Mutating a minibinder against CDP-paratose 2-epimerase

The target was a bacterial CDP-paratose 2-epimerase.

Target sequence: MKPHILETTTIIKRPLSEVFDFFSKAENLNLLTPPELEFTITTHLPINMKPGTLIDYRIKLNGIPFNWKTEICVWNPPHQFVDQQLKGPYVRWHHTHSFKEVNGITEMTDRVEFLSPGWILEPLINALFVGKKVKQIFEYREEQLKKIFA

Starting binder sequence: QLRELLEKLVELFERLEENGVDFAGEYKDFIREAIENGNFEMVAFLAFAYSNSSDEDEDDSEELQELAKEIVEALASQ

Here is the predicted structure of the unmutated complex.
């Protein structure tokens, strides 16, 4: 089954090193996550980011709790990192964070490949709930980045 | 029949809850609410998502997956 793709680009009027440093600290992810998800990192902080790093956390999706384990599979500062779900509610979750700088301005791209559970009804479940929630999460993230780096 | 499958699903979560399986009681309540609201796609989502998040008992996970698939097949035939 072909994964869904969400891709967003955010323009941040700050130097690349400043923007990447923010993302290199796992604890800052809470600032970008809608508060109703109750995002909580359960791995002991601080976390040393490198390929193979595991991060455990809890979230709620529509009030429903999940334990989530993610792996950092690519760590290429200051230009890219990739994380993927090892355990959690999705069949697939693979998130590429890409950064480039032009004239002191950072362009950040989030590309998420995801699949909802639901077997043969996956497209319907995605269209009804999951796809909208994923979009809302990344809209909130974009808004928060603009505020933090205003 | 969809109703019988939904009852079996709730009973499965009741058994998991009695056995102390993580979040099983909360999921049972969410599934009952989704059934009451007629949100059967949410029922399927909850069953599969729970199975994907926890692998503590392979036999229970397989039973849950198969029941979720039967529910999905019943929904697709409507």
């Amino acid at each position: 089954m072909k994964p869904h793709i969400l891709e967003t680009t955010t323009i941040i009027k700050r130097p690349l090193s400043e923007v990447f440093d923010f993302f290199s600290k796992a604890e800052n992810l809470n600032l970008l996550t809608p508060p109703e998800l109750e995002f909580t990192i359960t791995t002991h902080l601080p976390i040393n980011m490198k390929p193979g790093t595991l991060i455990d956390y809890r979230i709620k999706l529509n009030g429903i709790p999940f334990n989530w384990k993610t792996e950092i599979c690519v760590w290429n500062p200051p230009h890219q990192f990739v994380d993927q779900q090892l355990k959690g509610p999705y069949v697939r979750w693979h998130h590429t964070h890409s950064f480039k700088e032009v004239n002191g301005i950072t362009e950040m791209t989030d590309r998420v490949e995801f699949l909802s559970p639901g077997w043969i009804l996956e497209p319907l479940i995605n269209a009804l709930f999951v796809g909208k929630k994923v979009k809302q999460i990344f809209e909130y993230r974009e808004e928060q980045l603009k505020k933090i780096f205003a | 029949q969809l109703r019988e499958l939904l009852e079996k699903l709730v009973e499965l979560f009741e058994r998991l809850e009695e056995n102390g399986v993580d979040f099983a009681g909360e999921y049972k309540d969410f599934i009952r609410e989704a059934i009451e609201n007629g949100n059967f796609e949410m029922v399927a989502f909850l069953a599969f998502a729970y199975s994907n998040s926890s692998d503590e008992d392979e036999d229970d996970s397989e039973e849950l997956q198969e029941l979720a698939k039967e529910i999905v097949e019943a929904l697709a035939s409507q």

All structures and binding effects described here were computed predictions, and none was measured.

1. The starting binder served as the first template, the design to be mutated and compared against. F23W enlarged a loop residue that lay against target P65 and F66. Computed binding went down, and the mutation was dropped. The variant could not be placed reliably on the target, so poor fit of the bulkier indole ring was only a possible explanation.

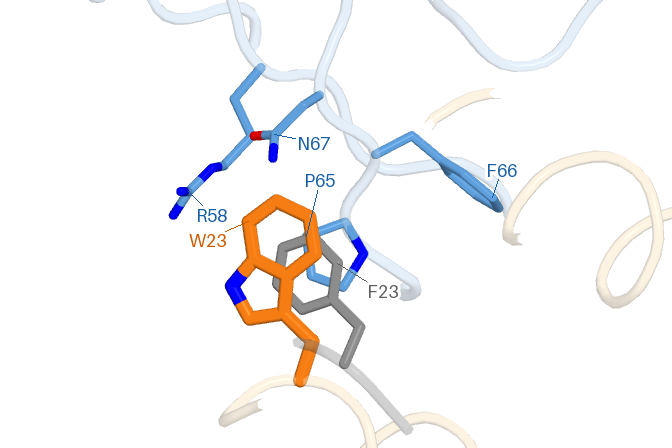
Binder mutation F23W near target R58, P65, F66 and N67, with the old side chain in gray, the new one in orange and target residues in blue. Here and below, any dashes link polar atoms that lie close in one sampled model; the text follows the consensus of the predictions, so the two can differ.

2. D22E lengthened an acidic loop residue that hydrogen-bonded to target N67. The modelled interface improved, and E22 entered the template. Glutamate made the same hydrogen bond, so the contacts did not explain the gain. Its extra methylene may have brought the negative charge nearer to target R58.

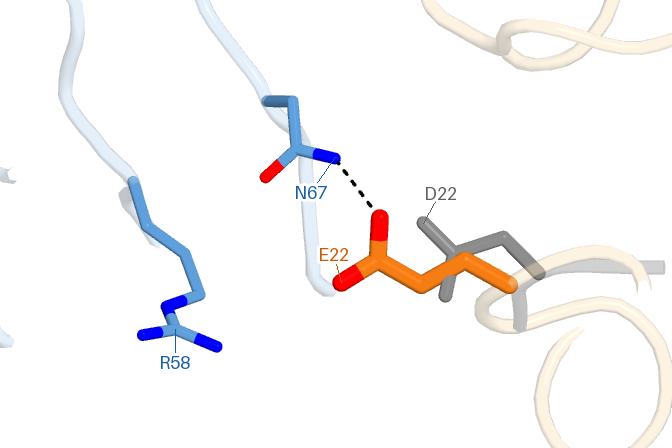
Binder mutation D22E beside target R58 and N67.

3. E22R reversed the charge of the residue bonded to target N67, while L75E replaced a helix 4 leucine that touched target L121. Computed binding fell sharply, and neither was kept. Binder R22 sat near the equally positive target R58, and E75 found no stable partner. Charge repulsion and lost hydrophobic contact were both plausible causes.

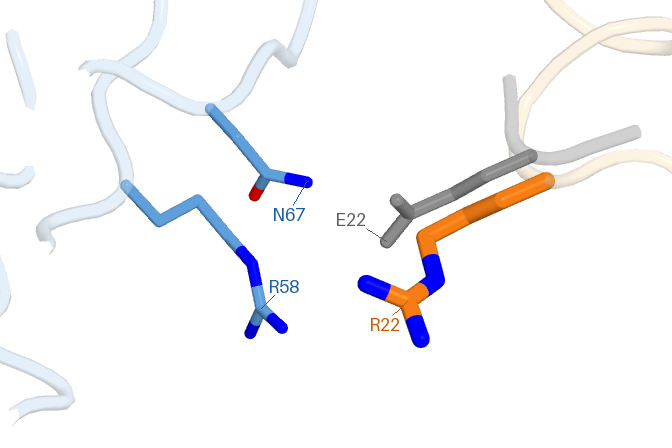
Binder mutation E22R with target R58 and N67.

4. F45I and N52Y both altered helix 3, where F45 nestled among target F66, P117, I125 and V130, and N52 only grazed the target's K87 to V91 stretch and P117. The modelled interface deteriorated greatly, leaving the template unchanged. Binder Y52 touched target V91 and made a backbone hydrogen bond to G88, but I45 retained only target I125. Losing the aromatic ring at position 45 probably outweighed the new contacts.

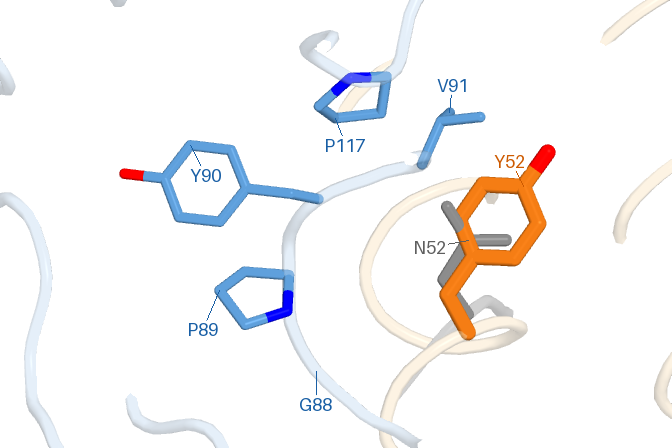
Binder mutation N52Y among target G88, P89, Y90, V91 and P117.

5. F45Y added a hydroxyl to the ring in that same hydrophobic patch, and K69Q removed the charge from a helix 4 residue resting on target W119. The pair was expected to help, and both joined the template. Binder Y45 kept target P117, I125 and V130 and exchanged F66 for I64 and F129. Binder Q69 stayed on target W119, and N52 gained a hydrogen bond to the backbone of target Y90. The tyrosine's altered packing may have contributed, though neither mutation was tested alone.

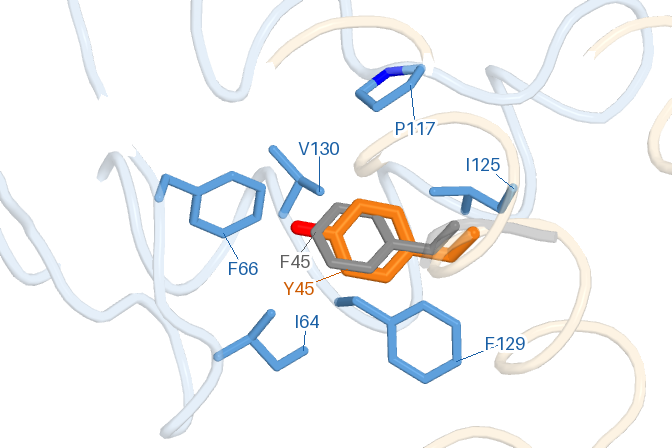
Binder mutation F45Y surrounded by target I64, F66, P117, I125, F129 and V130.

6. E41D shortened a helix 3 side chain that lay along target L124, L128 and F129. Computed binding dropped steeply, so E41 stayed. Aspartate reached only F129, and contacts shifted elsewhere, with binder F48 leaving target W119. Glutamate's longer carbon stem probably supplied packing against the leucines, and aspartate is also less favorable in a helix.

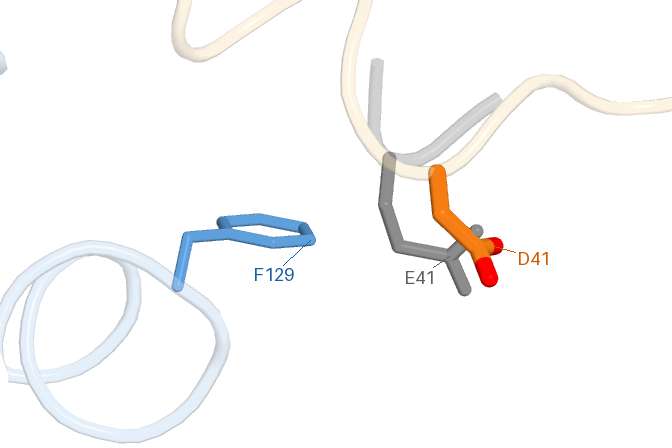
Binder mutation E41D near target F129, with the old binder superimposed on the new pose.

7. Q69M put a hydrophobic side chain in place of the glutamine on target W119. This was expected to hurt considerably and was discarded. Methionine touched both W119 and L121 of the target, but binder E41 lost target L124 and L128, and binder Y27 no longer packed against target P65. The local gain seemed to come with a shift of the binder that cost more elsewhere.

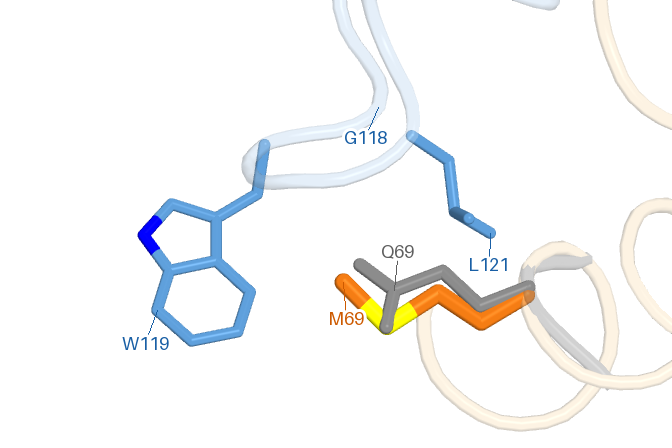
Binder mutation Q69M with target G118, W119 and L121, the old binder overlaid on the new pose.

8. E41D and Y45F together trimmed the residue spanning target L124, L128 and F129 and removed the hydroxyl from the ring contacting target I64, P117, I125, F129 and V130. The modelled interface deteriorated severely, and the template stood. Binder D41 again held only target F129, while F45 traded target I64 and F129 for L61, Y90 and S116. Because E41D alone had been very costly, the result said little about the hydroxyl.

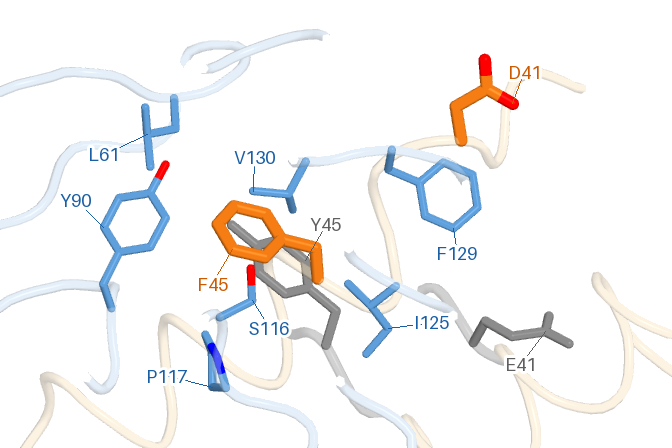
Binder mutations Y45F and E41D with target L61, Y90, S116, P117, I125, F129 and V130.

9. N52Y replaced the asparagine that hydrogen-bonded to the target backbone at G88 and Y90, and Q69E placed a negative charge at target W119. Computed binding was essentially unchanged, and the variant was not adopted. Binder Y52 leaned on target V91 and P117, while E69 kept the tryptophan contact. New packing may have offset the lost hydrogen bonds, which also hinted that F45I had been the main problem in variant 4.

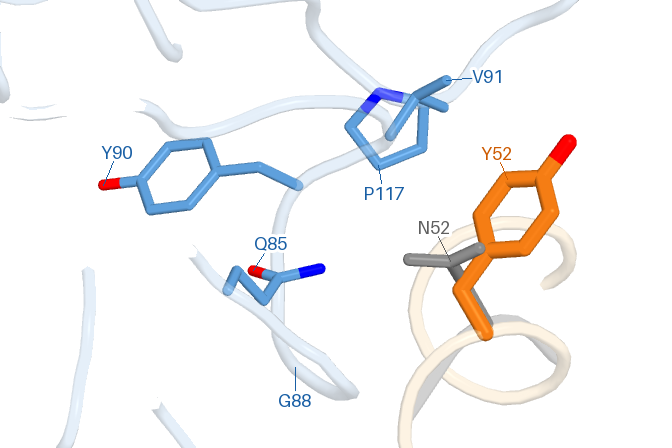
Binder mutation N52Y near target Q85, G88, Y90, V91 and P117.

10. F23L and F48P removed aromatic rings from the loop touching target R58, P65 and F66 and from the part of helix 3 covering target P117, G118 and W119. A large fall in computed binding ruled the pair out. No dependable bound structure emerged. Proline lacks the amide hydrogen that a helix needs, so distortion of helix 3 may have compounded the loss of the rings.

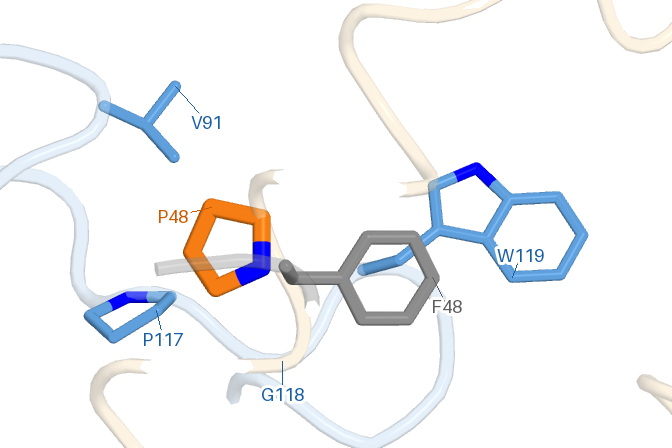
Binder mutation F48P beside target V91, P117, G118 and W119.

11. Y27T and M42L came next. In helix 2, Y27 rested on target I64 and P65 and hydrogen-bonded to the P65 backbone, while M42 in helix 3 touched target F129. The modelled interface deteriorated, and both mutations were set aside. Leucine preserved the F129 contact, but T27 hardly reached target I64, and the salt bridge from binder D55 to target K87 disappeared. Threonine was probably too short to do the tyrosine's work.

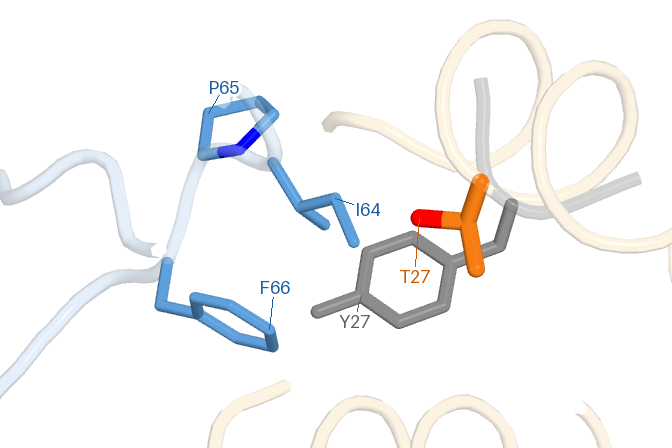
Binder mutation Y27T with target I64, P65 and F66.

12. N39L changed a loop residue that only brushed target F129, and S53L enlarged a helix 3 serine sitting against target G88. Together they were expected to hurt badly, and neither was retained. The predicted complex was too uncertain to supply contacts. One possibility was that leucine could not fit where serine had approached the target backbone.

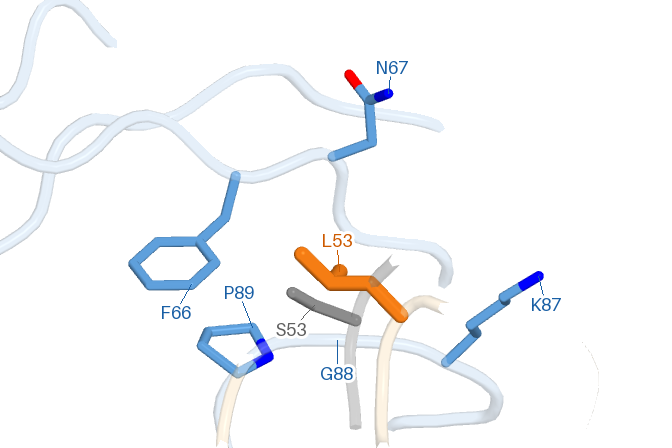
Binder mutation S53L among target F66, N67, K87, G88 and P89.

13. F23L, at the ring contacting target R58, P65 and F66, was paired with E41Q, at the glutamate lying across target L124, L128 and F129. Computed binding declined, so the template was kept. Binder L23 held target P65 and F66 but lost R58, and Q41 merely skimmed the target's leucines. Either loss could have mattered. Since glutamine is about as long as glutamate, reach alone might not be enough at position 41.

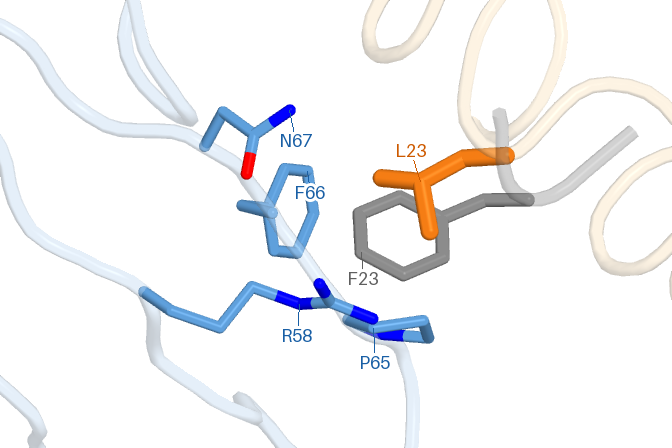
Binder mutation F23L beside target R58, P65, F66 and N67.

14. E73M swapped a helix 4 glutamate lying against target W119 for a nonpolar residue. The mutation was expected to hurt and was not carried forward. Methionine touched the same tryptophan, so the contacts offered no explanation. A charged tip may simply have suited this position better.

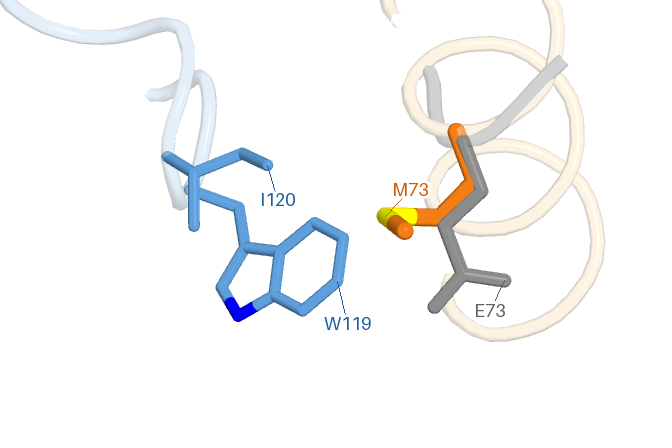
Binder mutation E73M near target W119 and I120.

15. E22Q neutralized a glutamate that, in this template, formed a salt bridge with target R58 as well as its hydrogen bond to N67. Alongside it, M42A shrank a side chain touching target F129. The modelled interface deteriorated, and both were rejected. Binder Q22 kept the hydrogen bond without the salt bridge, and A42 still met target F129. A preference for negative charge at position 22 fitted this result and variant 3, although each included a second mutation.

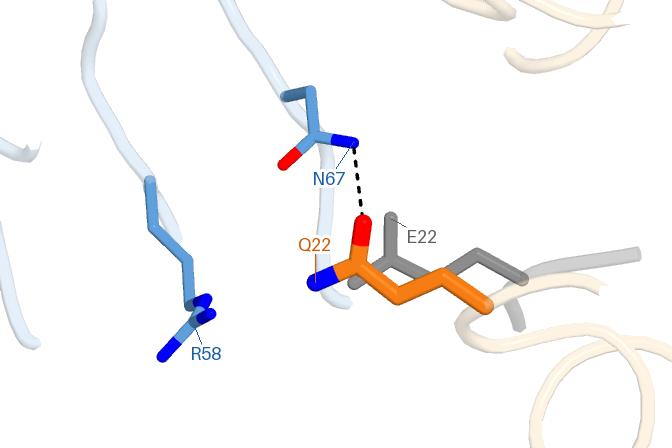
Binder mutation E22Q with target R58 and N67.

16. V72A reduced a helix 4 residue in contact with target W119, I120 and L121. Computed binding went up, making this variant the new template. Alanine kept I120 and L121 but no longer reached W119, so added contact could not account for the gain. Its stronger helical preference, or an easier fit against the target, may have been responsible.

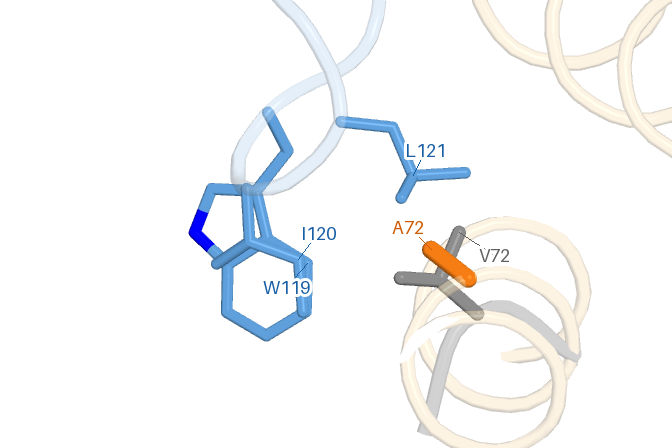
Binder mutation V72A beside target W119, I120 and L121.

17. F30K replaced a helix 2 ring touching target I64, and A76L extended a helix 4 residue that scarcely reached target I120 and L121. The modelled interface improved, and the template took both. Binder K30 stayed against target I64 and added a hydrogen bond to the G63 backbone. Binder L76 settled onto target I120 and L121, though neighboring L75 lost its contact with L121. The polar bond, the added hydrophobic packing or both could have produced the gain.

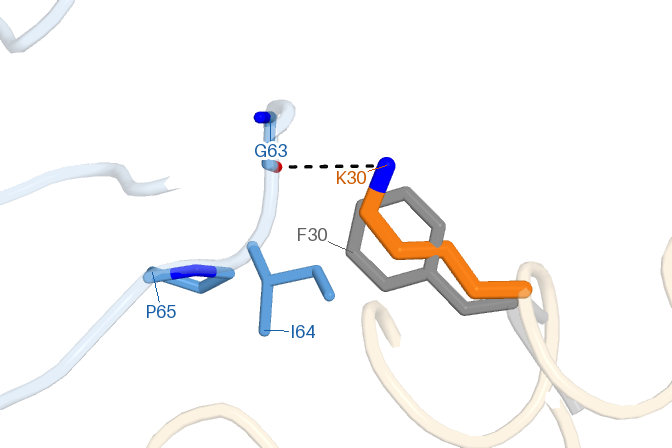
Binder mutation F30K with target G63, I64 and P65.

18. A44G removed a helix 3 methyl group that made only glancing contact with target L121 and I125. Computed binding went down sharply, and A44 was retained. Glycine had no lasting contact, binder E41 lost target L124 and L128, and binder K30 lost its bond to target G63. Such widespread changes suggested that the flexible glycine had unsettled the helix or the way it sat on the target.

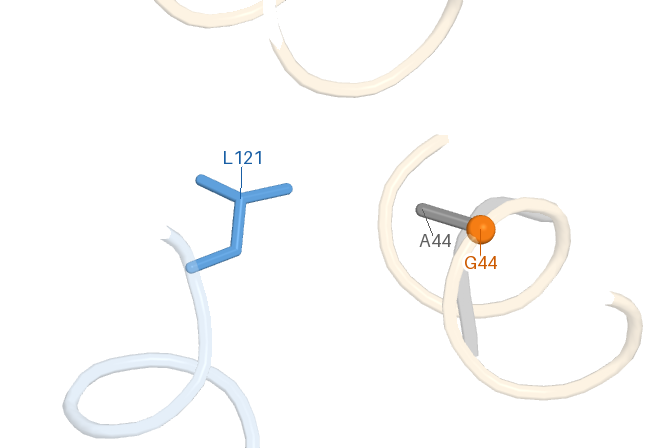
Binder mutation A44G near target L121.

The best design was variant 17, which carried D22E, F30K, F45Y, K69Q, V72A and A76L. Its computed binding was far better than that of the starting binder, and its interface was predicted with confidence.

Final binder sequence: QLRELLEKLVELFERLEENGVEFAGEYKDKIREAIENGNFEMVAYLAFAYSNSSDEDEDDSEELQELAQEIAEALLSQ

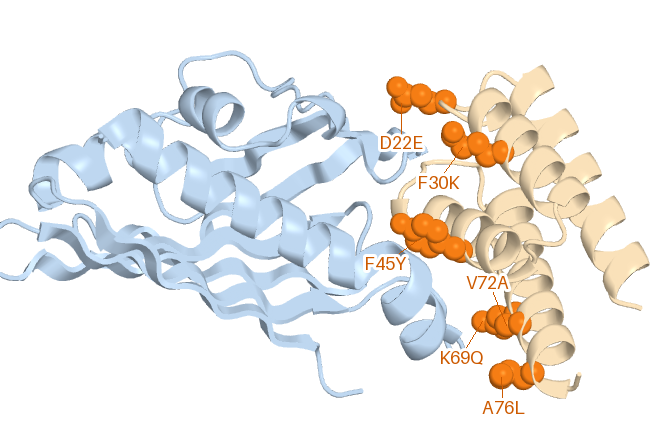
The final complex, with the target in pale blue, the binder in pale orange and side chains that differ from the start as orange spheres.

The predictions favored a binder that laid helix 3 across the target's hydrophobic surface. That meant an aromatic residue at position 45, tyrosine in the best design, among target I64, P117, I125, F129 and V130. It also meant F48 over target P117 to W119, glutamate at 41 along target L124, L128 and F129, and alanine over glycine at 44. On helix 4, the preferred combination facing target W119 to L121 was a small A72, a larger hydrophobic L76, and polar Q69 and E73.

Around the target's I64 to N67 strand, the models favored aromatic residues at binder positions 23 and 27, with glutamate at 22 to meet target R58 and N67. Other polar links in the best model joined binder K30 to target G63, binder N52 to target G88 and Y90, and binder D55 to target K87.

The predictions disfavored tryptophan at binder position 23, aspartate at 41, and methionine at 69 or 73. On the less direct evidence of paired mutations, they also argued against removing the rings at 23, 27 or 45, giving up the negative charge at 22, and placing proline at 48 or a bulky residue at 53.